# Shaping a helical minibinder against a serine hydrolase

The target is a serine hydrolase family protein from Betaproteobacteria, and the binder is a 72-residue minibinder. All structures and binding effects described here come from computation, not from measurement.

Target sequence: MNGLADPVLVVPGLNGSGPTHWQSWIEALIGAQRVEQDDWTRPDIDLWSARVEQAILAQTRAVWLVAHSFGCLASVVAASRQAGRIAGALLVAPASPDKFGITARIPDTPLPFPAVLAASRNDPWMKFMSAAHWAERWDARLVDLGEAGHVNTESGHGPWPAGLELFRQLQASAPVMTGSLQA

Starting design: MDKFEVALRKAFQFMRELRAAGFTDEDIQKYSDEFEDAGREILDTTPDSELESALQNLLDRFFDEALRERRQ

Folding the sequences together gives this model.
Amino acid sequence: MNGLADPVLVVPGLNGSGPTHWQSWIEALIGAQRVEQDDWTRPDIDLWSARVEQAILAQTRAVWLVAHSFGCLASVVAASRQAGRIAGALLVAPASPDKFGITARIPDTPLPFPAVLAASRNDPWMKFMSAAHWAERWDARLVDLGEAGHVNTESGHGPWPAGLELFRQLQASAPVMTGSLQA
Amino acid sequence: MDKFEVALRKAFQFMRELRAAGFTDEDIQKYSDEFEDAGREILDTTPDSELESALQNLLDRFFDEALRERRQ
């Protein structure tokens, strides 16, 4: 059971998520809020995680994170700083931090909130076993998407009912959090 | 059975053995990624009836090599 009005933050990766991307579809369908970045073409873990953290802190309720690619890395960094404010996270096709030289910057301990890592067997941005290893380190449930490419518009992931179902399953299995964050 | 799934189960076994032997997360990721790549080649070149044994032989070789590199 999830609370009505619990905010959902969509966290895109490099190049943003255009109007035909599954994150844009979910945003429109369920009223999620998009975390904006100043420059979608320049992945800076400090700047990107700061924007995610700001979006988390702007809410008076615990948030759900729905992230893609580099946005997964930014989300984990921000959420680890604000763990008590996170209801759960769906991390779709994370990009390997090695490709950006930031592996040491990414928390590698169990996430203190429910998380699902949805990985594609043929994702050019992270090998499946790397995704499995990060899921294990984060204590996230690994979901095998099969050969789903990078899970973007080019791989056929515009409207994505299976992805919404994964998110709803995450919401249903997570512990109930109170509606307001109190001091 | 999905051939990739067979290789994946061996890769998970390999990862568990590396962890039990005390390898760092950095090394576990590195060796597991290399095993995945080599396992895909086994899938392409090995009859289905020989896959499990070929993948086990691959695991044994990769594990021995990892141990040798760590002893450097």
């Amino acid at each position: 059971m999830n609370g009505l009005a619990d905010p959902v933050l969509v966290v895109p990766g490099l190049n943003g998520s255009g109007p035909t991307h599954w994150q844009s579809w979910i945003e429109a369908l369920i009223g999620a809020q998009r975390v904006e970045q100043d420059d979608w073409t320049r992945p800076d873990i400090d700047l990107w995680s700061a924007r995610v953290e700001q979006a988390i802190l702007a809410q008076t309720r615990a948030v759900w994170l729905v992230a893609h690619s580099f946005g997964c890395l930014a989300s984990v960094v921000a959420a680890s700083r604000q763990a008590g404010r996170i209801a759960g996270a769906l991390l779709v096709a994370p990009a390997s931090p090695d490709k950006f030289g930031i592996t040491a910057r990414i928390p590698d301990t169990p996430l203190p909130f429910p998380a699902v890592l949805a990985a594609s067997r043929n994702d050019p941005w992270m090998k499946f076993m790397s995704a499995a290893h990060w899921a294990e380190r984060w204590d996230a449930r690994l979901v095998d998407l099969g050969e789903a490419g990078h899970v973007n518009t080019e791989s056929g992931h515009g409207p994505w009912p299976a992805g919404l179902e994964l998110f709803r399953q995450l919401q249903a299995s997570a512990p109930v959090m109170t509606g307001s964050l109190q001091a | 059975m999905d051939k990739f799934e067979v290789a994946l189960r061996k890769a998970f076994q390999f990862m568990r053995e590396l962890r039990a032997a005390g390898f760092t997360d950095e090394d576990i990721q590195k060796y597991s990624d290399e095993f995945e790549d080599a396992g895909r080649e086994i899938l392409d070149t090995t009859p289905d009836s020989e896959l499990e044994s070929a993948l086990q032989n691959l695991l044994d070789r990769f594990f021995d090599e990892a141990l040798r590199e760590r002893r450097q």

The starting design lays two helices against a site made largely of target helices and loops. Binder helix 1 supplies the nonpolar side: Phe4 rests against the target's Arg121, while Leu8, Ala11, Phe12 and Met15 gather around the target's Met129. At either end, the binder's Asp2 and Arg19 form salt bridges with the target's Arg121 and Glu136.

Binder helix 2 is mostly polar. Its Asp25 pairs with the target's Arg137, close to the like-charged Asp108, and its Asp37 pairs with the target's Lys127. The binder's Gln29, Asp33, Glu36 and Arg40 make hydrogen bonds along the site.

Each mutant is built from the working design, the best so far, and compared with it. Changes always refer to the binder, and residues numbered above 72 always belong to the target.

## 1. Q29M

Relative to the starting design, Q29M is predicted to strongly disfavor complex formation. Gln29, in helix 2, hydrogen bonds to the target's Asp98 and Arg137 and lies against Ser130. With methionine there, the binder cannot be placed reliably. Methionine has similar reach but lacks the amide, so the likely cost is leaving polar target groups without a partner.

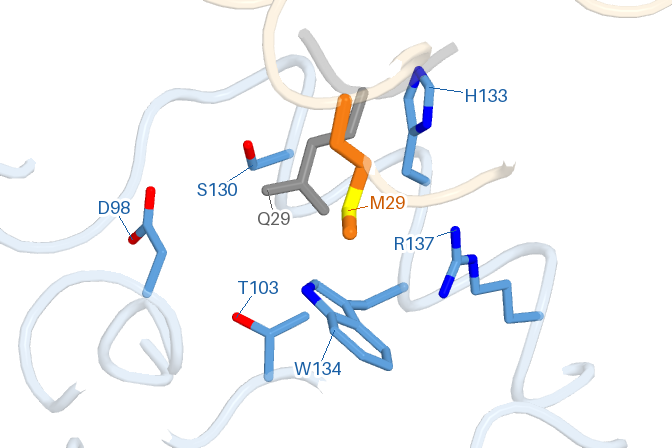
Q29M near target Asp98, Ser130 and Arg137, with the old side chain in gray, the new one in orange and target residues in blue. Each close-up shows one of several predicted models, with close polar atoms joined by dashes; the description keeps to bonds found in a majority of the models.

## 2. A11E

A11E leaves the binder's predicted hold on the target much looser. Ala11, in helix 1, sets its methyl group against the target's Met129, and the mutant has no dependable binding geometry. Glutamate is both larger and charged, and either property could be a poor match for close contact with a methionine.

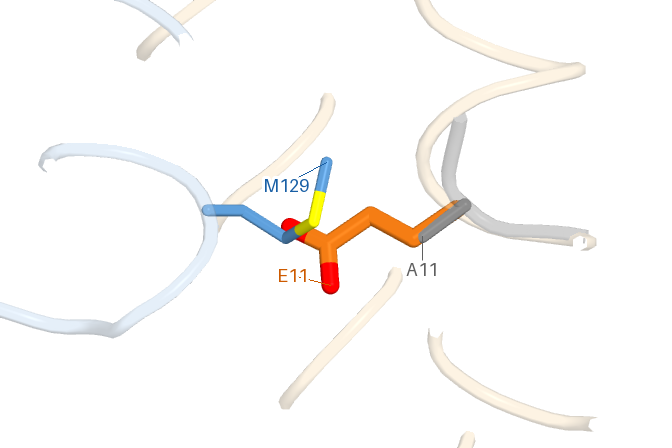
A11E beside target Met129, with the mutant laid onto the earlier design's pose.

## 3. K30R

On this prediction, K30R makes binding stronger. Position 30 lies in helix 2, and neither lysine nor arginine keeps a lasting contact with the target. The charge is also unchanged, so the interface offers no explanation. K30R enters the working design.

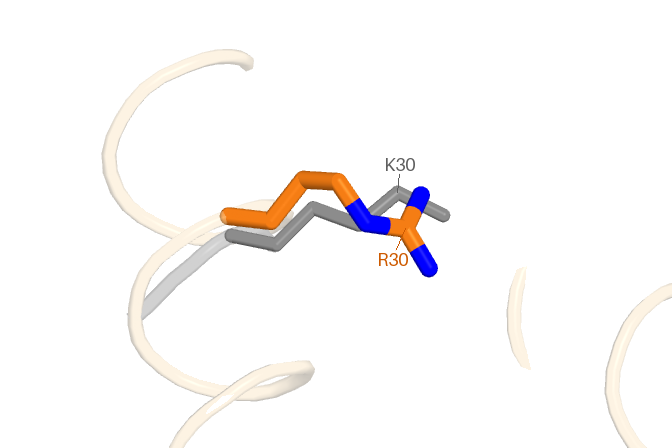
K30R, with no target residue near enough to be drawn.

## 4. R19Y and D33Q

The mutant carrying R19Y and D33Q is predicted to bind far less tightly than the working design. Arg19, in helix 1, forms a salt bridge with the target's Glu136. Asp33, in helix 2, touches the target's Lys127 and hydrogen bonds to Ser130. The mutant's placement is uncertain. Tyrosine cannot supply the salt bridge, and glutamine is longer than aspartate and uncharged, but the two effects cannot be separated.

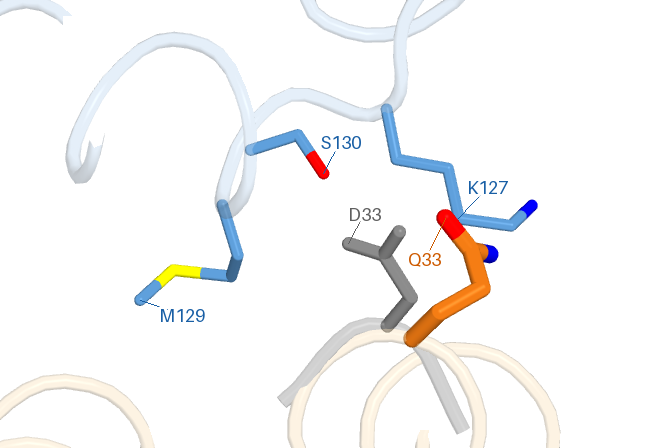
D33Q near target Lys127, Met129 and Ser130, with the mutant laid onto the earlier design's pose.

## 5. A11I and D33G

Relative to the working design, A11I with D33G seems, in the model, to strongly disfavor complex formation. Again no reliable pose emerges. Isoleucine puts branched bulk where alanine meets the target's Met129. Glycine removes the side chain that bonds to the target's Ser130, and it also tends to destabilize helices. Both replacements of Ala11 are larger, which suggests limited room, although Asp33 could account for this result.

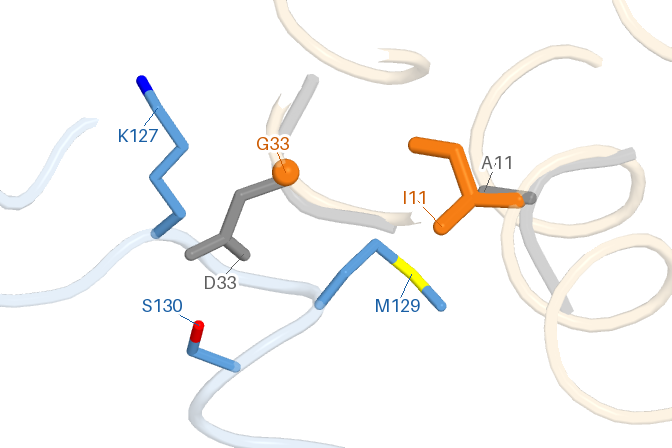
A11I and D33G near target Lys127, Met129 and Ser130, with the mutant laid onto the earlier design's pose.

## 6. E5G and E26Q

E5G and E26Q together tighten the binder's predicted hold. Position 5, in helix 1, only grazes the target's Arg121 before and after, and position 26, in helix 2, has no persistent contact in either form. The gains appear elsewhere: the binder's Phe12 now meets the target's Phe128, and its Ser32 meets Met129. Removing two negative charges may let the helices settle differently, but neither change can be credited alone. Both are carried forward.

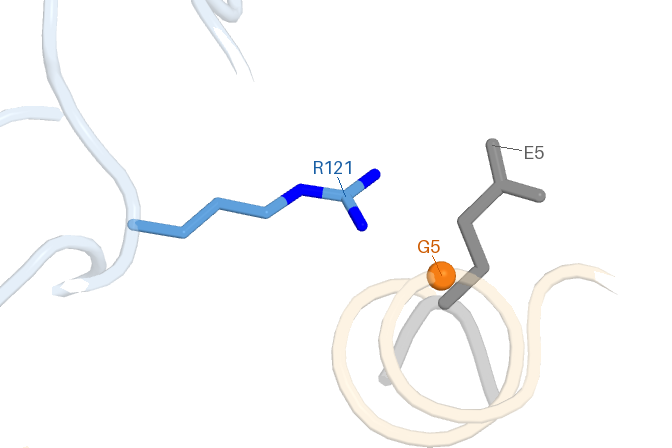
E5G beside target Arg121.

## 7. D25N and Q29E

On this prediction, D25N with Q29E makes binding stronger. In helix 2, Asp25 lies against the target's His133 and Arg137. Asn25 keeps those contacts, gives up a backbone hydrogen bond to His133, and bonds to the target's Asp108. An amide can donate a hydrogen bond to that carboxylate, whereas aspartate would repel it.

Gln29 by now bonds to the target's Ser130. Glu29 retains that bond and adds one to Trp134, although it sits near the like-charged Asp98. The pair effectively moves a negative charge one turn along the helix, plausibly giving both positions better partners. Both changes join the working design.

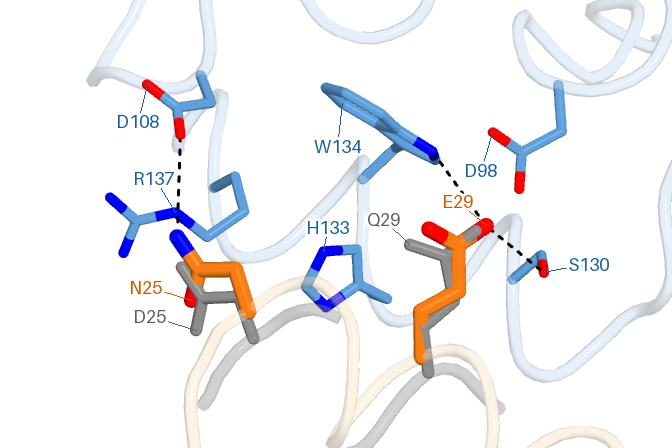
D25N and Q29E among target Asp98, Asp108, Ser130, His133, Trp134 and Arg137.

## 8. E36Q

The complex with the E36Q mutant is predicted to be much weaker than that of the working design. Glu36, in helix 2, lies against the target's Lys127 and Met129 and hydrogen bonds to the backbone of Phe128 and Met129. Gln36 keeps only the interactions with Met129, and the salt bridge from the binder's Asp2 to Arg121 also goes.

Backbone NH groups at the start of a helix are good partners for a carboxylate, which accepts hydrogen bonds through both oxygens. That probably explains why a similarly shaped amide falls short, despite new bonds from the binder's Asn25 and Gln26.

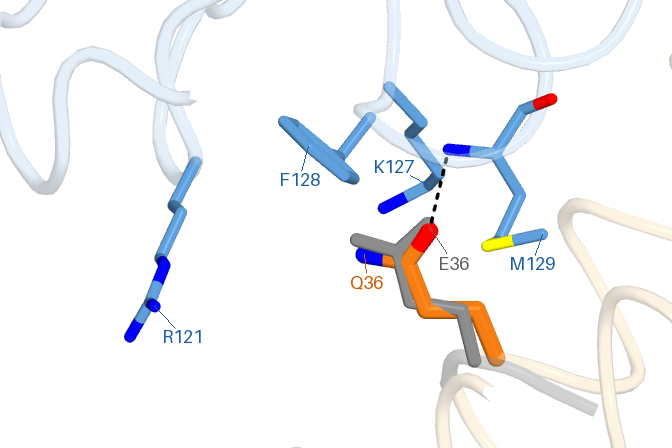
E36Q near target Lys127, Phe128 and Met129.

## 9. G5L

Relative to the working design, G5L is predicted to disfavor complex formation. Leucine, like glycine, only brushes the target's Arg121, so its bulk buys no real contact. Farther away, the binder's Phe4 gains contact with Phe128, while its Asn25 loses packing against His133 and Arg137 but bonds to His133. These mixed shifts do not clearly explain the loss.

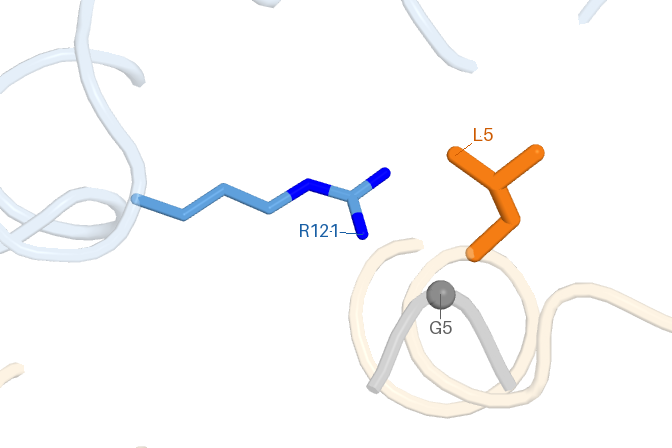
G5L beside target Arg121.

## 10. M15F

M15F leaves the predicted hold about as it was. In helix 1, methionine and phenylalanine both lie against the target's Met129, Ala132 and His133. The neighbors adjust: the binder's Phe4 gains contact with Met129, while Ala11 and Phe12 lose it. The position appears to accept either large nonpolar side chain, and the working design keeps methionine.

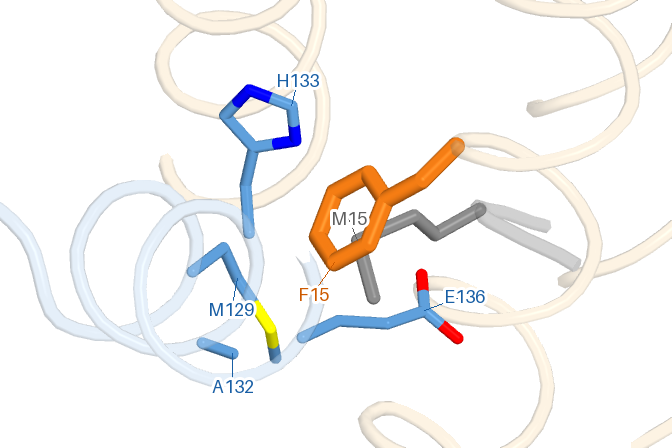
M15F against target Met129, Ala132 and His133.

## 11. L8P and F12W

On this prediction, L8P with F12W makes binding much weaker. Leu8 and Phe12 both cover the target's Phe128 and Met129, with Phe12 also reaching Ala132 and Leu142. The mutant finds no trustworthy placement. Proline lacks the backbone NH needed within helix 1, and tryptophan may crowd the patch. Either could contribute.

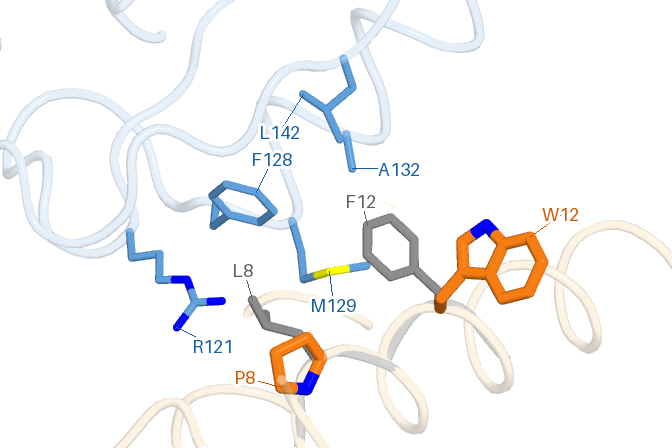
L8P and F12W near target Phe128, Met129, Ala132 and Leu142, with the mutant laid onto the earlier design's pose.

## 12. R40K

The R40K mutant is predicted to bind far less tightly than the working design. Arg40, in helix 2, hydrogen bonds to the backbone of the target's Arg121, whereas lysine scarcely reaches that residue. Since the charge is preserved, the important feature is probably arginine's longer reach and broad hydrogen-bonding guanidinium group.

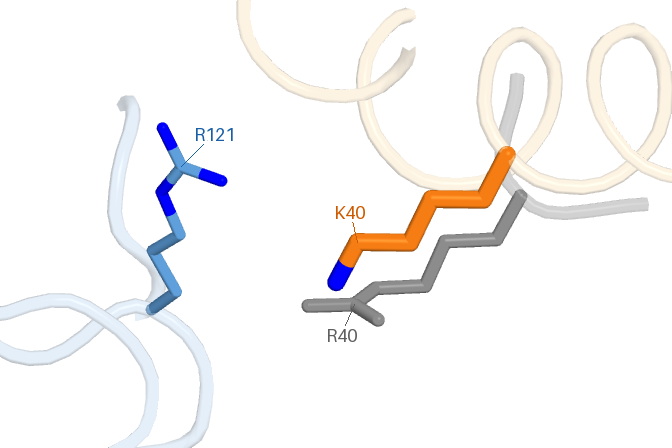
R40K beside target Arg121.

## 13. A7L and F12R

Relative to the working design, A7L with F12R is predicted to favor complex formation. Ala7 has no stable contact, but Leu7 reaches the target's Met129. Arg12 gives up phenylalanine's nonpolar contacts and only skims the target's Glu136 and Leu142.

The rest of helix 1 fills in: Phe4 gains Phe128 and Met129, and Leu8 gains Leu142, although Asp2 loses its salt bridge. Coverage of the nonpolar patch seems to shift toward the start of the helix. The individual contributions are unknown, and both changes are kept.

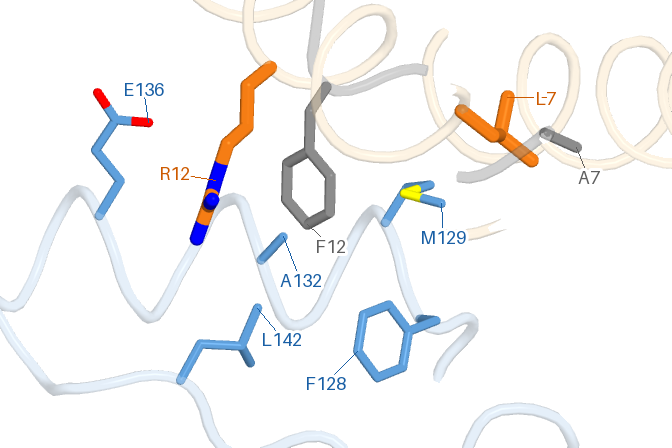
A7L and F12R near target Phe128, Met129, Glu136 and Leu142.

## 14. E29M and D37A

E29M and D37A together loosen the predicted hold. In the working design, Glu29 hydrogen bonds to the target's Ser96 and Trp134. Met29 adds contact with Pro97 and Thr103 but makes neither bond. Ala37, farther along helix 2, loses the salt bridge to the target's Lys127, and the binder's Glu36 loses touch with that lysine too. The result agrees with Q29M in suggesting a polar preference at position 29, though the lost salt bridge may share the blame.

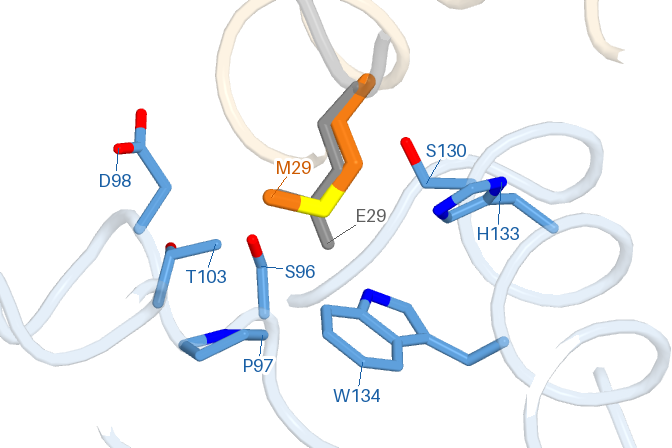
E29M among target Ser96, Pro97, Thr103, Ser130 and Trp134.

## 15. M15T and R40Q

On this prediction, M15T with R40Q makes binding much weaker. Thr15 hydrogen bonds to the target's His133 but no longer reaches Met129, and the binder's Phe4 and Leu7 also lose Met129. Gln40 gives up the backbone bond to the target's Arg121. Because replacing Arg40 alone is already very costly, the threonine's share remains unclear.

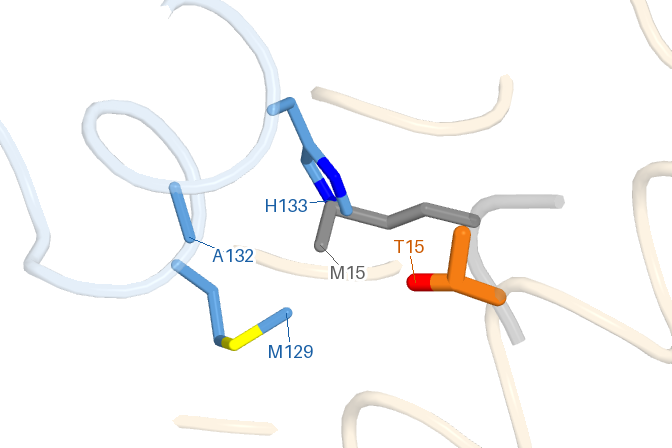
M15T near target Met129, Ala132 and His133.

## 16. R19Q

The R19Q mutant is predicted to bind about as tightly as the working design. Arg19 no longer pairs with the target's Glu136 and instead lies against the like-charged Arg137. Glutamine keeps that contact without the repulsion, yet brings no clear benefit. The charge here appears dispensable in this design, and Arg19 stays.

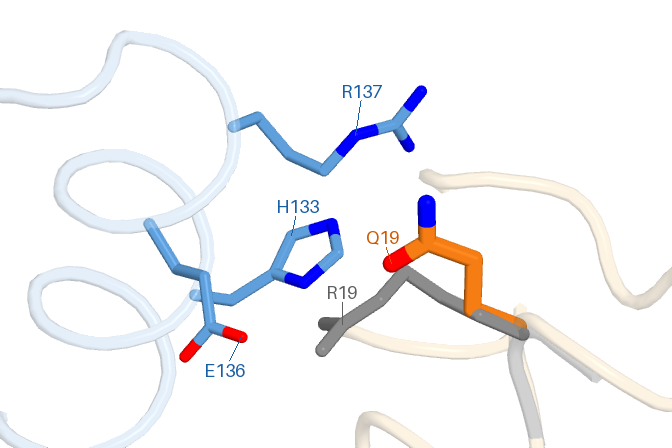
R19Q near target His133, Glu136 and Arg137.

## 17. L8V

Relative to the working design, L8V is predicted to disfavor complex formation. Leu8 spans the target's Phe128, Met129 and Leu142, while the shorter valine misses Leu142. Lost reach, perhaps along with valine's lower helix propensity, is the likely cause. A new contact between the binder's Met15 and Ala132 does not appear to compensate.

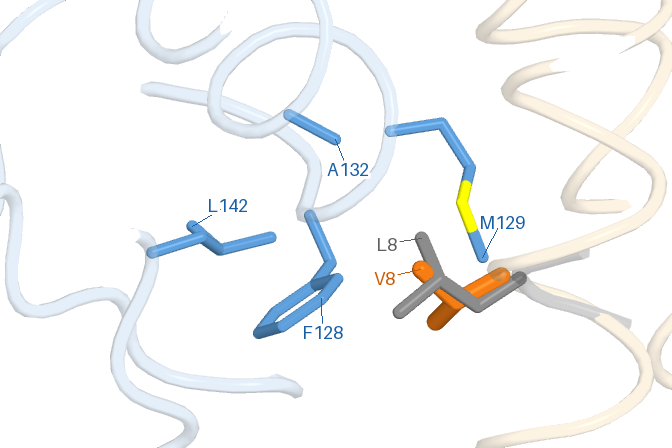
L8V against target Phe128, Met129 and Leu142.

## The final design and what the target wants

The best design is mutant 13, which carries E5G, A7L, F12R, D25N, E26Q, Q29E and K30R. It is predicted to bind far better than the start, with a confidently modelled interface.

Final sequence: MDKFGVLLRKARQFMRELRAAGFTNQDIERYSDEFEDAGREILDTTPDSELESALQNLLDRFFDEALRERRQ

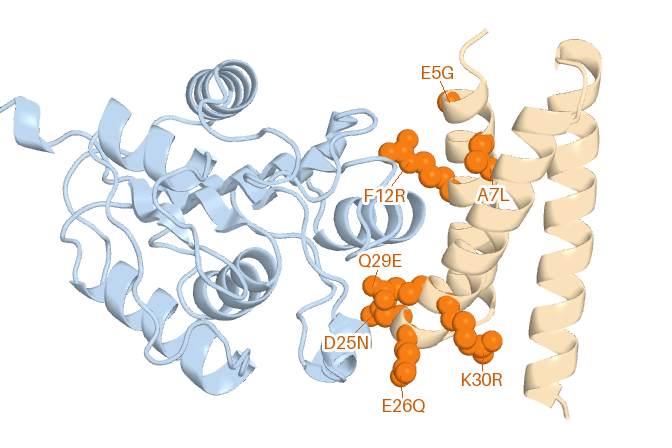
The final complex, with the target in pale blue, the binder in pale orange and side chains that differ from the start as orange spheres.

The predictions favor nonpolar coverage of the target's Phe128, Met129 and Leu142 by helix 1. Phe4, Leu7 and Leu8 provide it, along with a small Ala11 and a methionine or phenylalanine at position 15. With Leu7 present, position 12 need not be aromatic. At the edge, the binder's Arg16 pairs with the target's Glu136, and position 19 accepts glutamine.

On helix 2, the predictions favor precise polar partners. The clearest are Glu36 for the target backbone at Phe128 and Met129, and Arg40 for the backbone of Arg121. Position 29 prefers a hydrogen-bonding side chain, with glutamate serving Ser96 and Trp134. Asn25 and Gln26 offer amides to the target's Asp108 and Asp98, while Asp33 and Asp37 serve Ser130 and Lys127, though these were only changed in combination.

The predictions argue against methionine at position 29, glutamate or probably other bulk at 11, leucine at 5, and a shorter side chain at 8. They also caution against seemingly conservative swaps at 36 and 40, where matching only the shape or only the charge is not enough.